Side-chain replacements in a minibinder against a DUF5606 protein

The starting design was a 74-residue minibinder modelled with three strands lying against its target, a DUF5606 domain-containing protein from Bacteroidota. All structures and binding changes here were computed, and none was checked by measurement.

Target: MDLSKILSIAGKPGLYKLAGEAKNNLVVESLTDGKRMPAFAHERISSLQEISIYTTGEDLPLHDALKMVYEMTGGQPVENPKKMSSARLKELFKQAIPDYDEDSVYVSDMKKVFTWYNLLLEKGMLDFSEEEEKEKTEGKEAEKPATEEEKAADDNQ

Starting design: GSPSRKYDYIMFVNFRPKRKRKDKNKPQEYEARGTVFIKKADGDFEVRRYSVDYVGEPNEKEARELLERKIKSQ

Structure prediction before any mutation:
Amino acid sequence: MDLSKILSIAGKPGLYKLAGEAKNNLVVESLTDGKRMPAFAHERISSLQEISIYTTGEDLPLHDALKMVYEMTGGQPVENPKKMSSARLKELFKQAIPDYDEDSVYVSDMKKVFTWYNLLLEKGMLDFSEEEEKEKTEGKEAEKPATEEEKAADDNQ
Amino acid sequence: GSPSRKYDYIMFVNFRPKRKRKDKNKPQEYEARGTVFIKKADGDFEVRRYSVDYVGEPNEKEARELLERKIKSQ
């Protein structure tokens, strides 16, 4: 999955994809409503590829954090992160990323990650199967006892 | 051949605070990041990222000058 052209804009909800370029600005398209708008150099715009989560060890790239959320939920959306209590957000975030740095990651960051996860999931932009192109070994089941049995089951929900 | 290329680019500047220091008397340190999107000949975009260490209250104009100097040195 390529997050380099998926953008977050400070002060604006949702995510944007790079749609074009004009003389003095980029043109971006909202993933929420498909509307296009200019993005100017003075705006604080980040590519999702450059975002990382602080942990007790090395920084965790957002791509990997999203995968960990996906694994926690079994590929399901997180229920209404914007209205979730702070205690519940921390509980779920700890479940997904057990070593996140509790002194540096705020509840607002957790809401963003879960909200972005839901949006990207809805748009079919979370594709971890290509990165896990584990060739299934034909033949003996003993060679793959830990194989994910539900990789295709119920993913269409 | 083409003459020298035009180097028009749009750079977005962001500040990422470095890990919180316990000593609040020290100024907050940041990584000032510049993200540049470059349209390629095939119509796709290349994303280039640059960073510099930055200390003190974030100032976009100052950070932009540091980042542009780094870009020109490469």

The binder's F12 and F37 rested on a nonpolar patch including target L18, L26 and I45, while its R16 and R19 reached target Y54 and D59. Each variant was made from, and compared with, the best design up to then, called the working design.

1. Once E was changed to D at position 60, the binder was predicted to grip about as tightly as before. This helix residue had only grazed target A41 and H42, and the shorter acid formed a salt bridge with target R44. The new pairing brought no clear benefit, so E60 stayed.

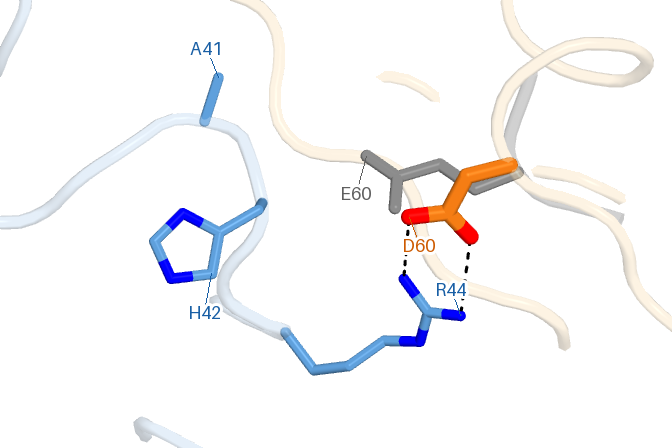
E to D at position 60 near target A41, H42 and R44, with the old side chain gray, the new one orange and target residues blue. Dashes in these pictures mark polar contacts in a single prediction; a bond that most other predictions lack is treated as absent in the text.

2. Basically, R to N at position 49 left predicted binding where it was. The long arginine on the third strand had lain against target Q49 and E50, whereas asparagine hardly reached E50. Those contacts seemed to contribute little, and the replacement was dropped.

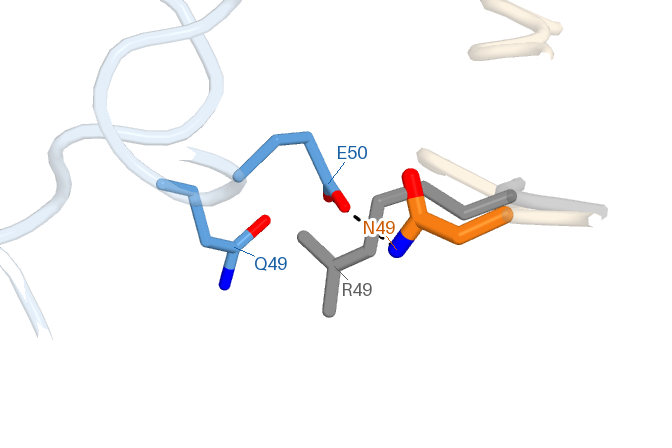
R to N at position 49, beside target Q49 and E50.

3. With M to Y at position 11, R to W at 16 and F to S at 37, the complex was predicted to form far less readily. No reliable pose emerged. Serine could hardly fill F37's place against target L7, L18 and L26, nor tryptophan keep R16's salt bridge to target D59, but the blame could not be divided.

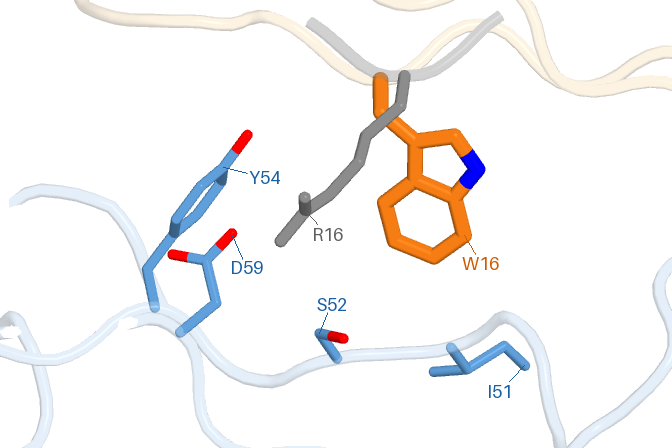
R to W at position 16, laid onto the earlier pose, with target Y54 and D59.

4. Once F became Y at position 12, the modelled grip tightened. The pose shifted, and the first-strand ring stayed against target L26, A41 and I45 while gaining hydrogen bonds to the backbone of target L26 and A39. Tyrosine probably suited this spot because its hydroxyl found polar partners beside a nonpolar surface. This became the working design.

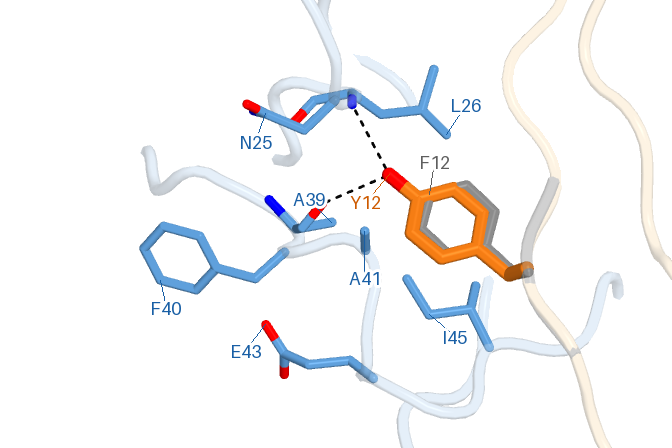
F to Y at position 12, with the old binder laid onto the new pose, among target L26, A39 and I45.

5. Y to L at position 12 pushed predicted binding downward. Leucine lost both hydrogen bonds and touched only target I45, suggesting that a nonpolar side chain without the ring and hydroxyl was insufficient. Y12 stayed.

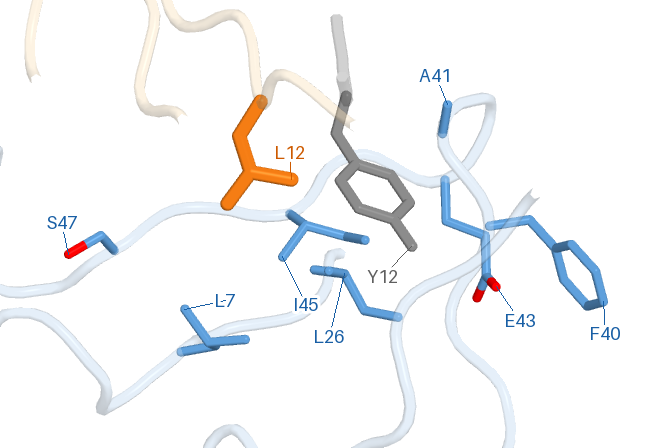
Y to L at position 12, near target L26 and I45.

6. With Y to F at position 12, Q to E at 28, A to G at 41 and G to N at 43, the complex was expected to form less readily. Its pose was uncertain. Of the four binder residues, only Y12 had made steady contact, so its missing hydroxyl was a plausible but unisolated cause.

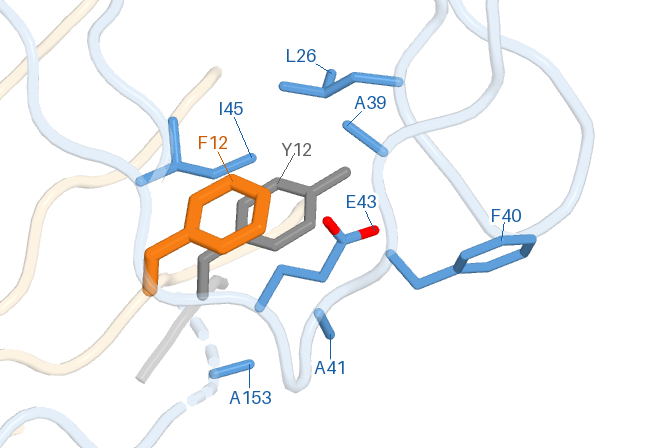
Y to F at position 12, near target L26, A39 and I45.

7. Once R became M at position 16, R became H at 49 and E became D at 60, the binder was predicted to hold on more tightly. M16 gave up the hydrogen bond to target Y54, H49 hydrogen-bonded to target Q49 and E50, and D60 paired with target R44. In the shifted pose, the binder's V13 backbone also bonded to R44. No single replacement could be credited, and all three were carried forward.

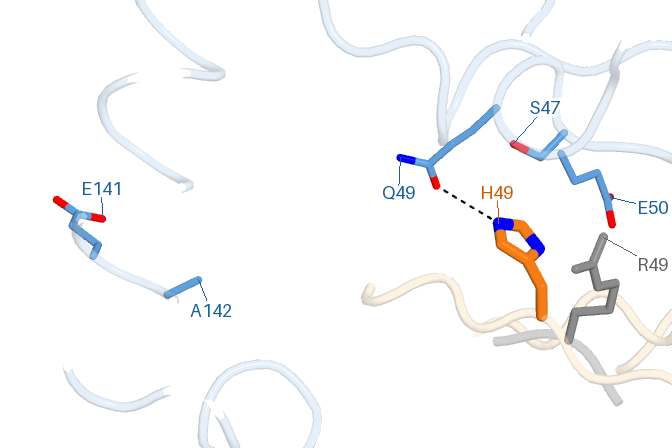
R to H at position 49, beside target S47, Q49 and E50.

8. Basically, R to H at position 19 lowered computed binding. This loop arginine had touched target Y54, bonded to the backbone of target T55 and formed salt bridges with target D59 and D101. Histidine, shorter and mostly uncharged, kept none of this, which likely explained the drop in this design. R19 stayed.

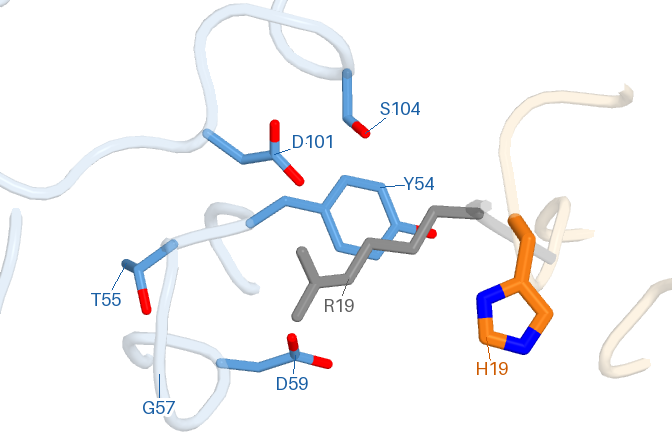
R to H at position 19, near target Y54, D59 and D101.

9. With S to L at position 4, I to Y at 10 and M to R at 16, the complex was predicted to form as readily as before. Binder L4 made no steady contact, Y10 hydrogen-bonded to target E21, and R16 regained target Y54 and D59. Lost hydrogen bonds from binder Y12 and T35 may have offset these gains. Nothing was kept.

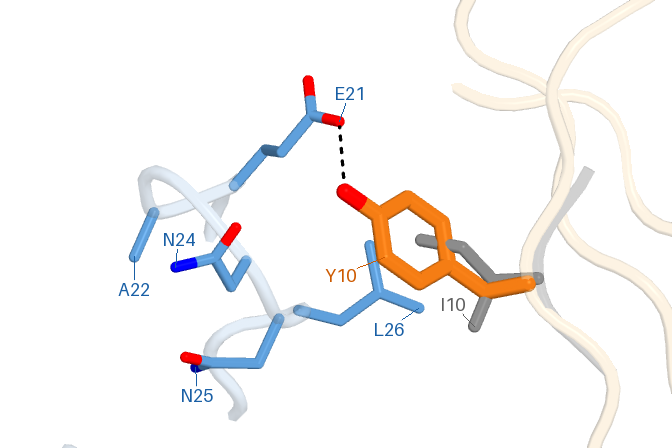
I to Y at position 10, with target E21, N25 and L26.

10. Once Y became F at position 12, N became S at 14 and F became D at 15, the predicted grip loosened. F12 kept nonpolar contacts but lacked the hydrogen bonds. S14 bonded to target E50 instead of I45 and S46, and D15 scarcely met target R44, where the ring had rested. The first strand seemed less well anchored, and the variant was discarded.

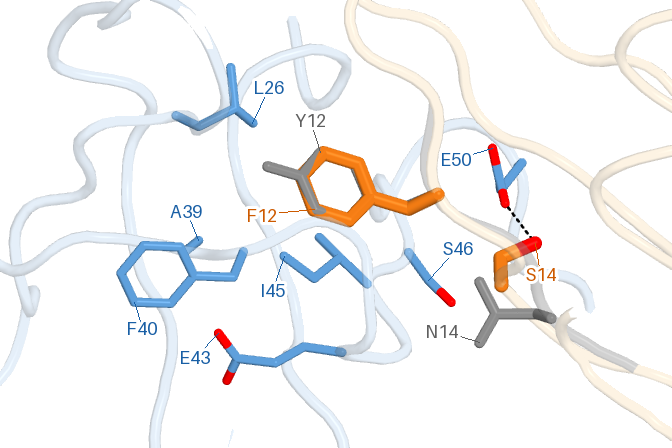
Y to F at position 12 and N to S at 14, near target L26, I45, S46 and E50.

11. Together, Y to I at position 12, R to L at 19, D to Q at 44 and H to Y at 49 pushed predicted binding sharply downward. The binder could not be placed with confidence. All four original residues had made polar contacts, including binder D44's salt bridge to target K5, so several losses may have added up.

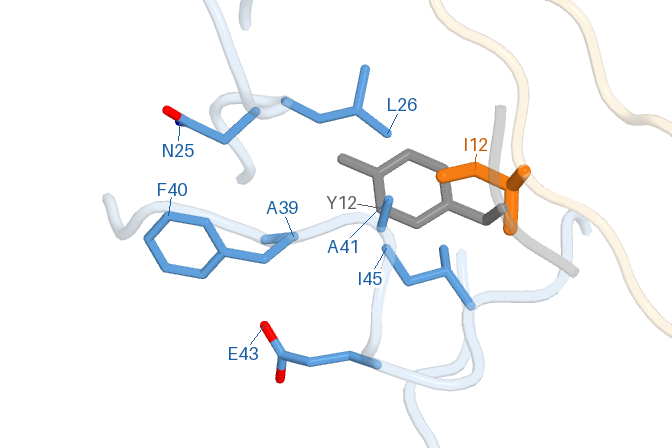
Y to I at position 12, near target L26, A39 and I45.

12. With T to L at position 35, the complex was expected to form about as readily. This second-strand residue exchanged a hydrogen bond to target E50 for contact with target I45 and S47. The pose moved, costing binder N14 and R19 a hydrogen bond each. The trade looked even, and T35 stayed.

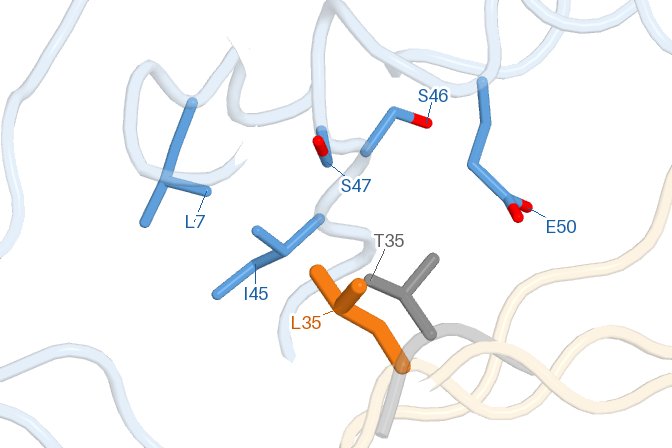
T to L at position 35, beside target I45, S47 and E50.

13. Once I became Y at position 10, R became H at 19, T became L at 35 and V became P at 47, the modelled grip grew tighter. Y10 bonded to target E21 and lay against target N25 and L26. L35 covered target I45, S46 and S47, and P47 met target S4 and K5. As the pose shifted, binder H49 bonded to target S47 and binder R64 to the backbone of target A41. These gains apparently outweighed the loop contacts lost with H19, which had hurt on its own. All four entered the working design, with credit unassigned.

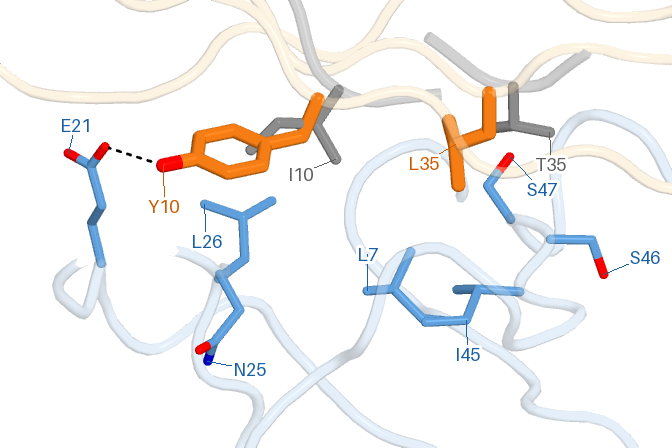
I to Y at position 10 and T to L at 35, with target E21, L26, I45 and S47.

14. Basically, V to I at position 13, N to L at 14 and K to E at 20 sent predicted binding far lower. I13 lost the backbone hydrogen bond to target R44, and leucine could not reproduce N14's bond to the target I45 backbone. Binder K20 had made only glancing contact and E20 made no steady one, so the strand changes seemed the likelier cause.

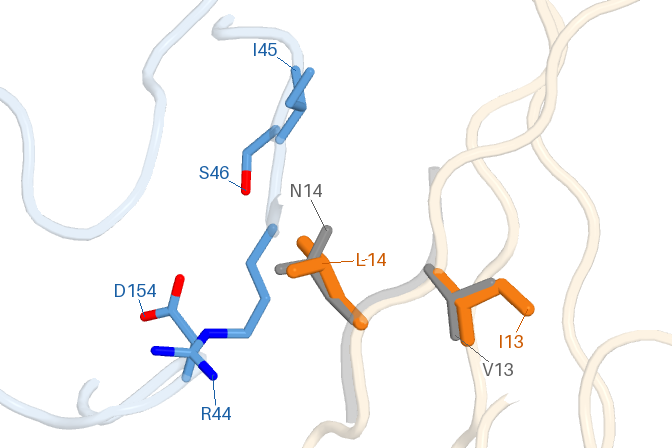
V to I at position 13 and N to L at 14, with the old binder laid onto the new pose, beside target R44 and I45.

15. With V to A at position 13, F to I at 45 and P to N at 47, the complex was predicted to form much less readily. A13 lost the backbone bond to target R44. Binder I45 reached only target L18, where the ring had also covered E21 and L26. N47's new bond to the target S4 backbone evidently did not compensate.

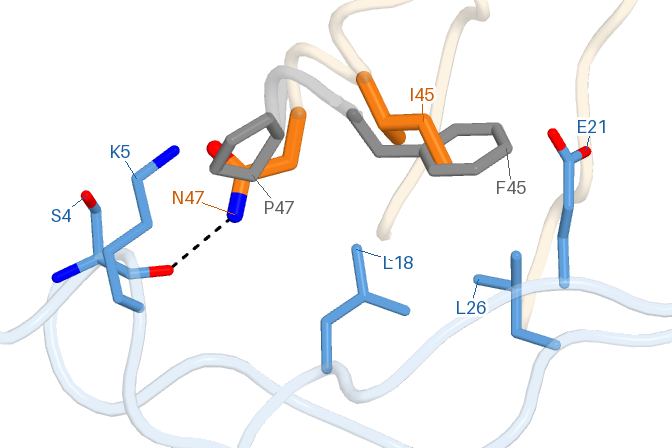
F to I at position 45 and P to N at 47, with target S4, L18 and L26.

16. Once V became Q at position 13, the computed grip was about the same. Glutamine preserved the backbone bond to target R44, suggesting that this bond mattered more than having valine there. V13 stayed.

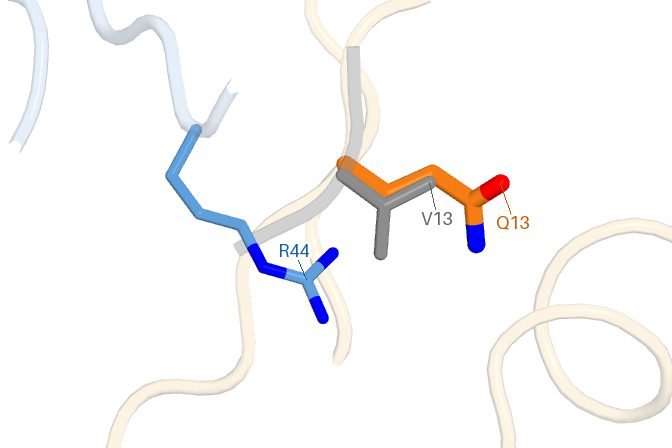
V to Q at position 13, beside target R44.

17. Y to L at position 10, L to A at 35 and F to L at 45 drove predicted binding steeply down. L10 lost the hydrogen bond to target E21, A35 only brushed target I45, and binder L45 no longer reached target L26. All three side chains had shrunk, probably leaving the patch poorly covered.

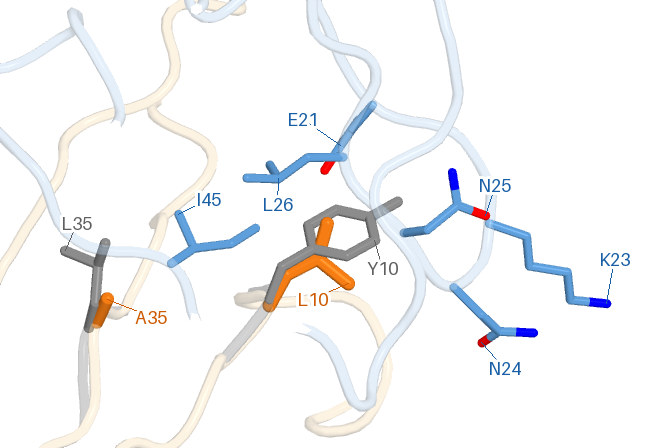
Y to L at position 10 and L to A at 35, with the old binder laid onto the new pose, near target E21, L26 and I45.

18. With Y to F at position 12, L to T at 35, P to A at 47 and D to E at 60, the complex was expected to form far less readily. No dependable pose was found, leaving the cause unclear. The replacements removed the hydroxyl bonded to target A39, trimmed two contacting side chains and lengthened the acid paired with target R44.

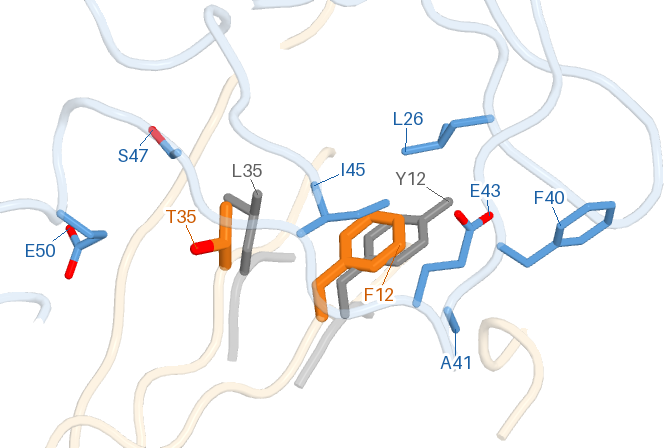
Y to F at position 12 and L to T at 35, near target L26, I45 and S47.

The best design overall was variant 13, predicted to bind far better than the start, with a confidently modelled interface. It carried Y10, Y12, M16, H19, L35, P47, H49 and D60.

Final design: GSPSRKYDYYMYVNFMPKHKRKDKNKPQEYEARGLVFIKKADGDFEPRHYSVDYVGEPNDKEARELLERKIKSQ

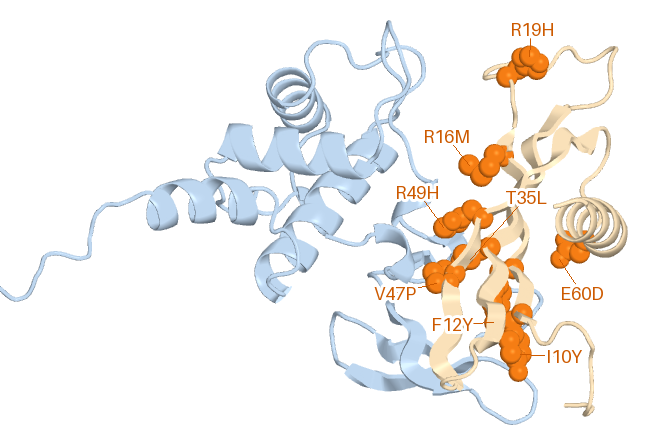
The final complex, with the target pale blue, the binder pale orange and side chains that differ from the start as orange spheres.

The predictions favored broad coverage of the target's L7, L18, L26 and I45, with hydrogen bonds around the edges. The clearest preference was tyrosine at binder position 12, its ring against the patch and its hydroxyl reaching the target A39 backbone. Evidence from combined replacements supported aromatic rings at binder positions 37 and 45, tyrosine at 10 for target E21, leucine at 35 and proline at 47.

On the polar side, the favored arrangement had the binder's position 13 backbone and D60 engaging target R44, N14 bonding to the target I45 backbone, and H49 bonding to target S47 and E50. Shrinking the large side chains or removing the first strand's hydrogen bonds went with weaker predicted binding and looked best avoided. An extra salt bridge alone was not enough, and the arginine contacts around target Y54 and D59 could be given up when other contacts were gained.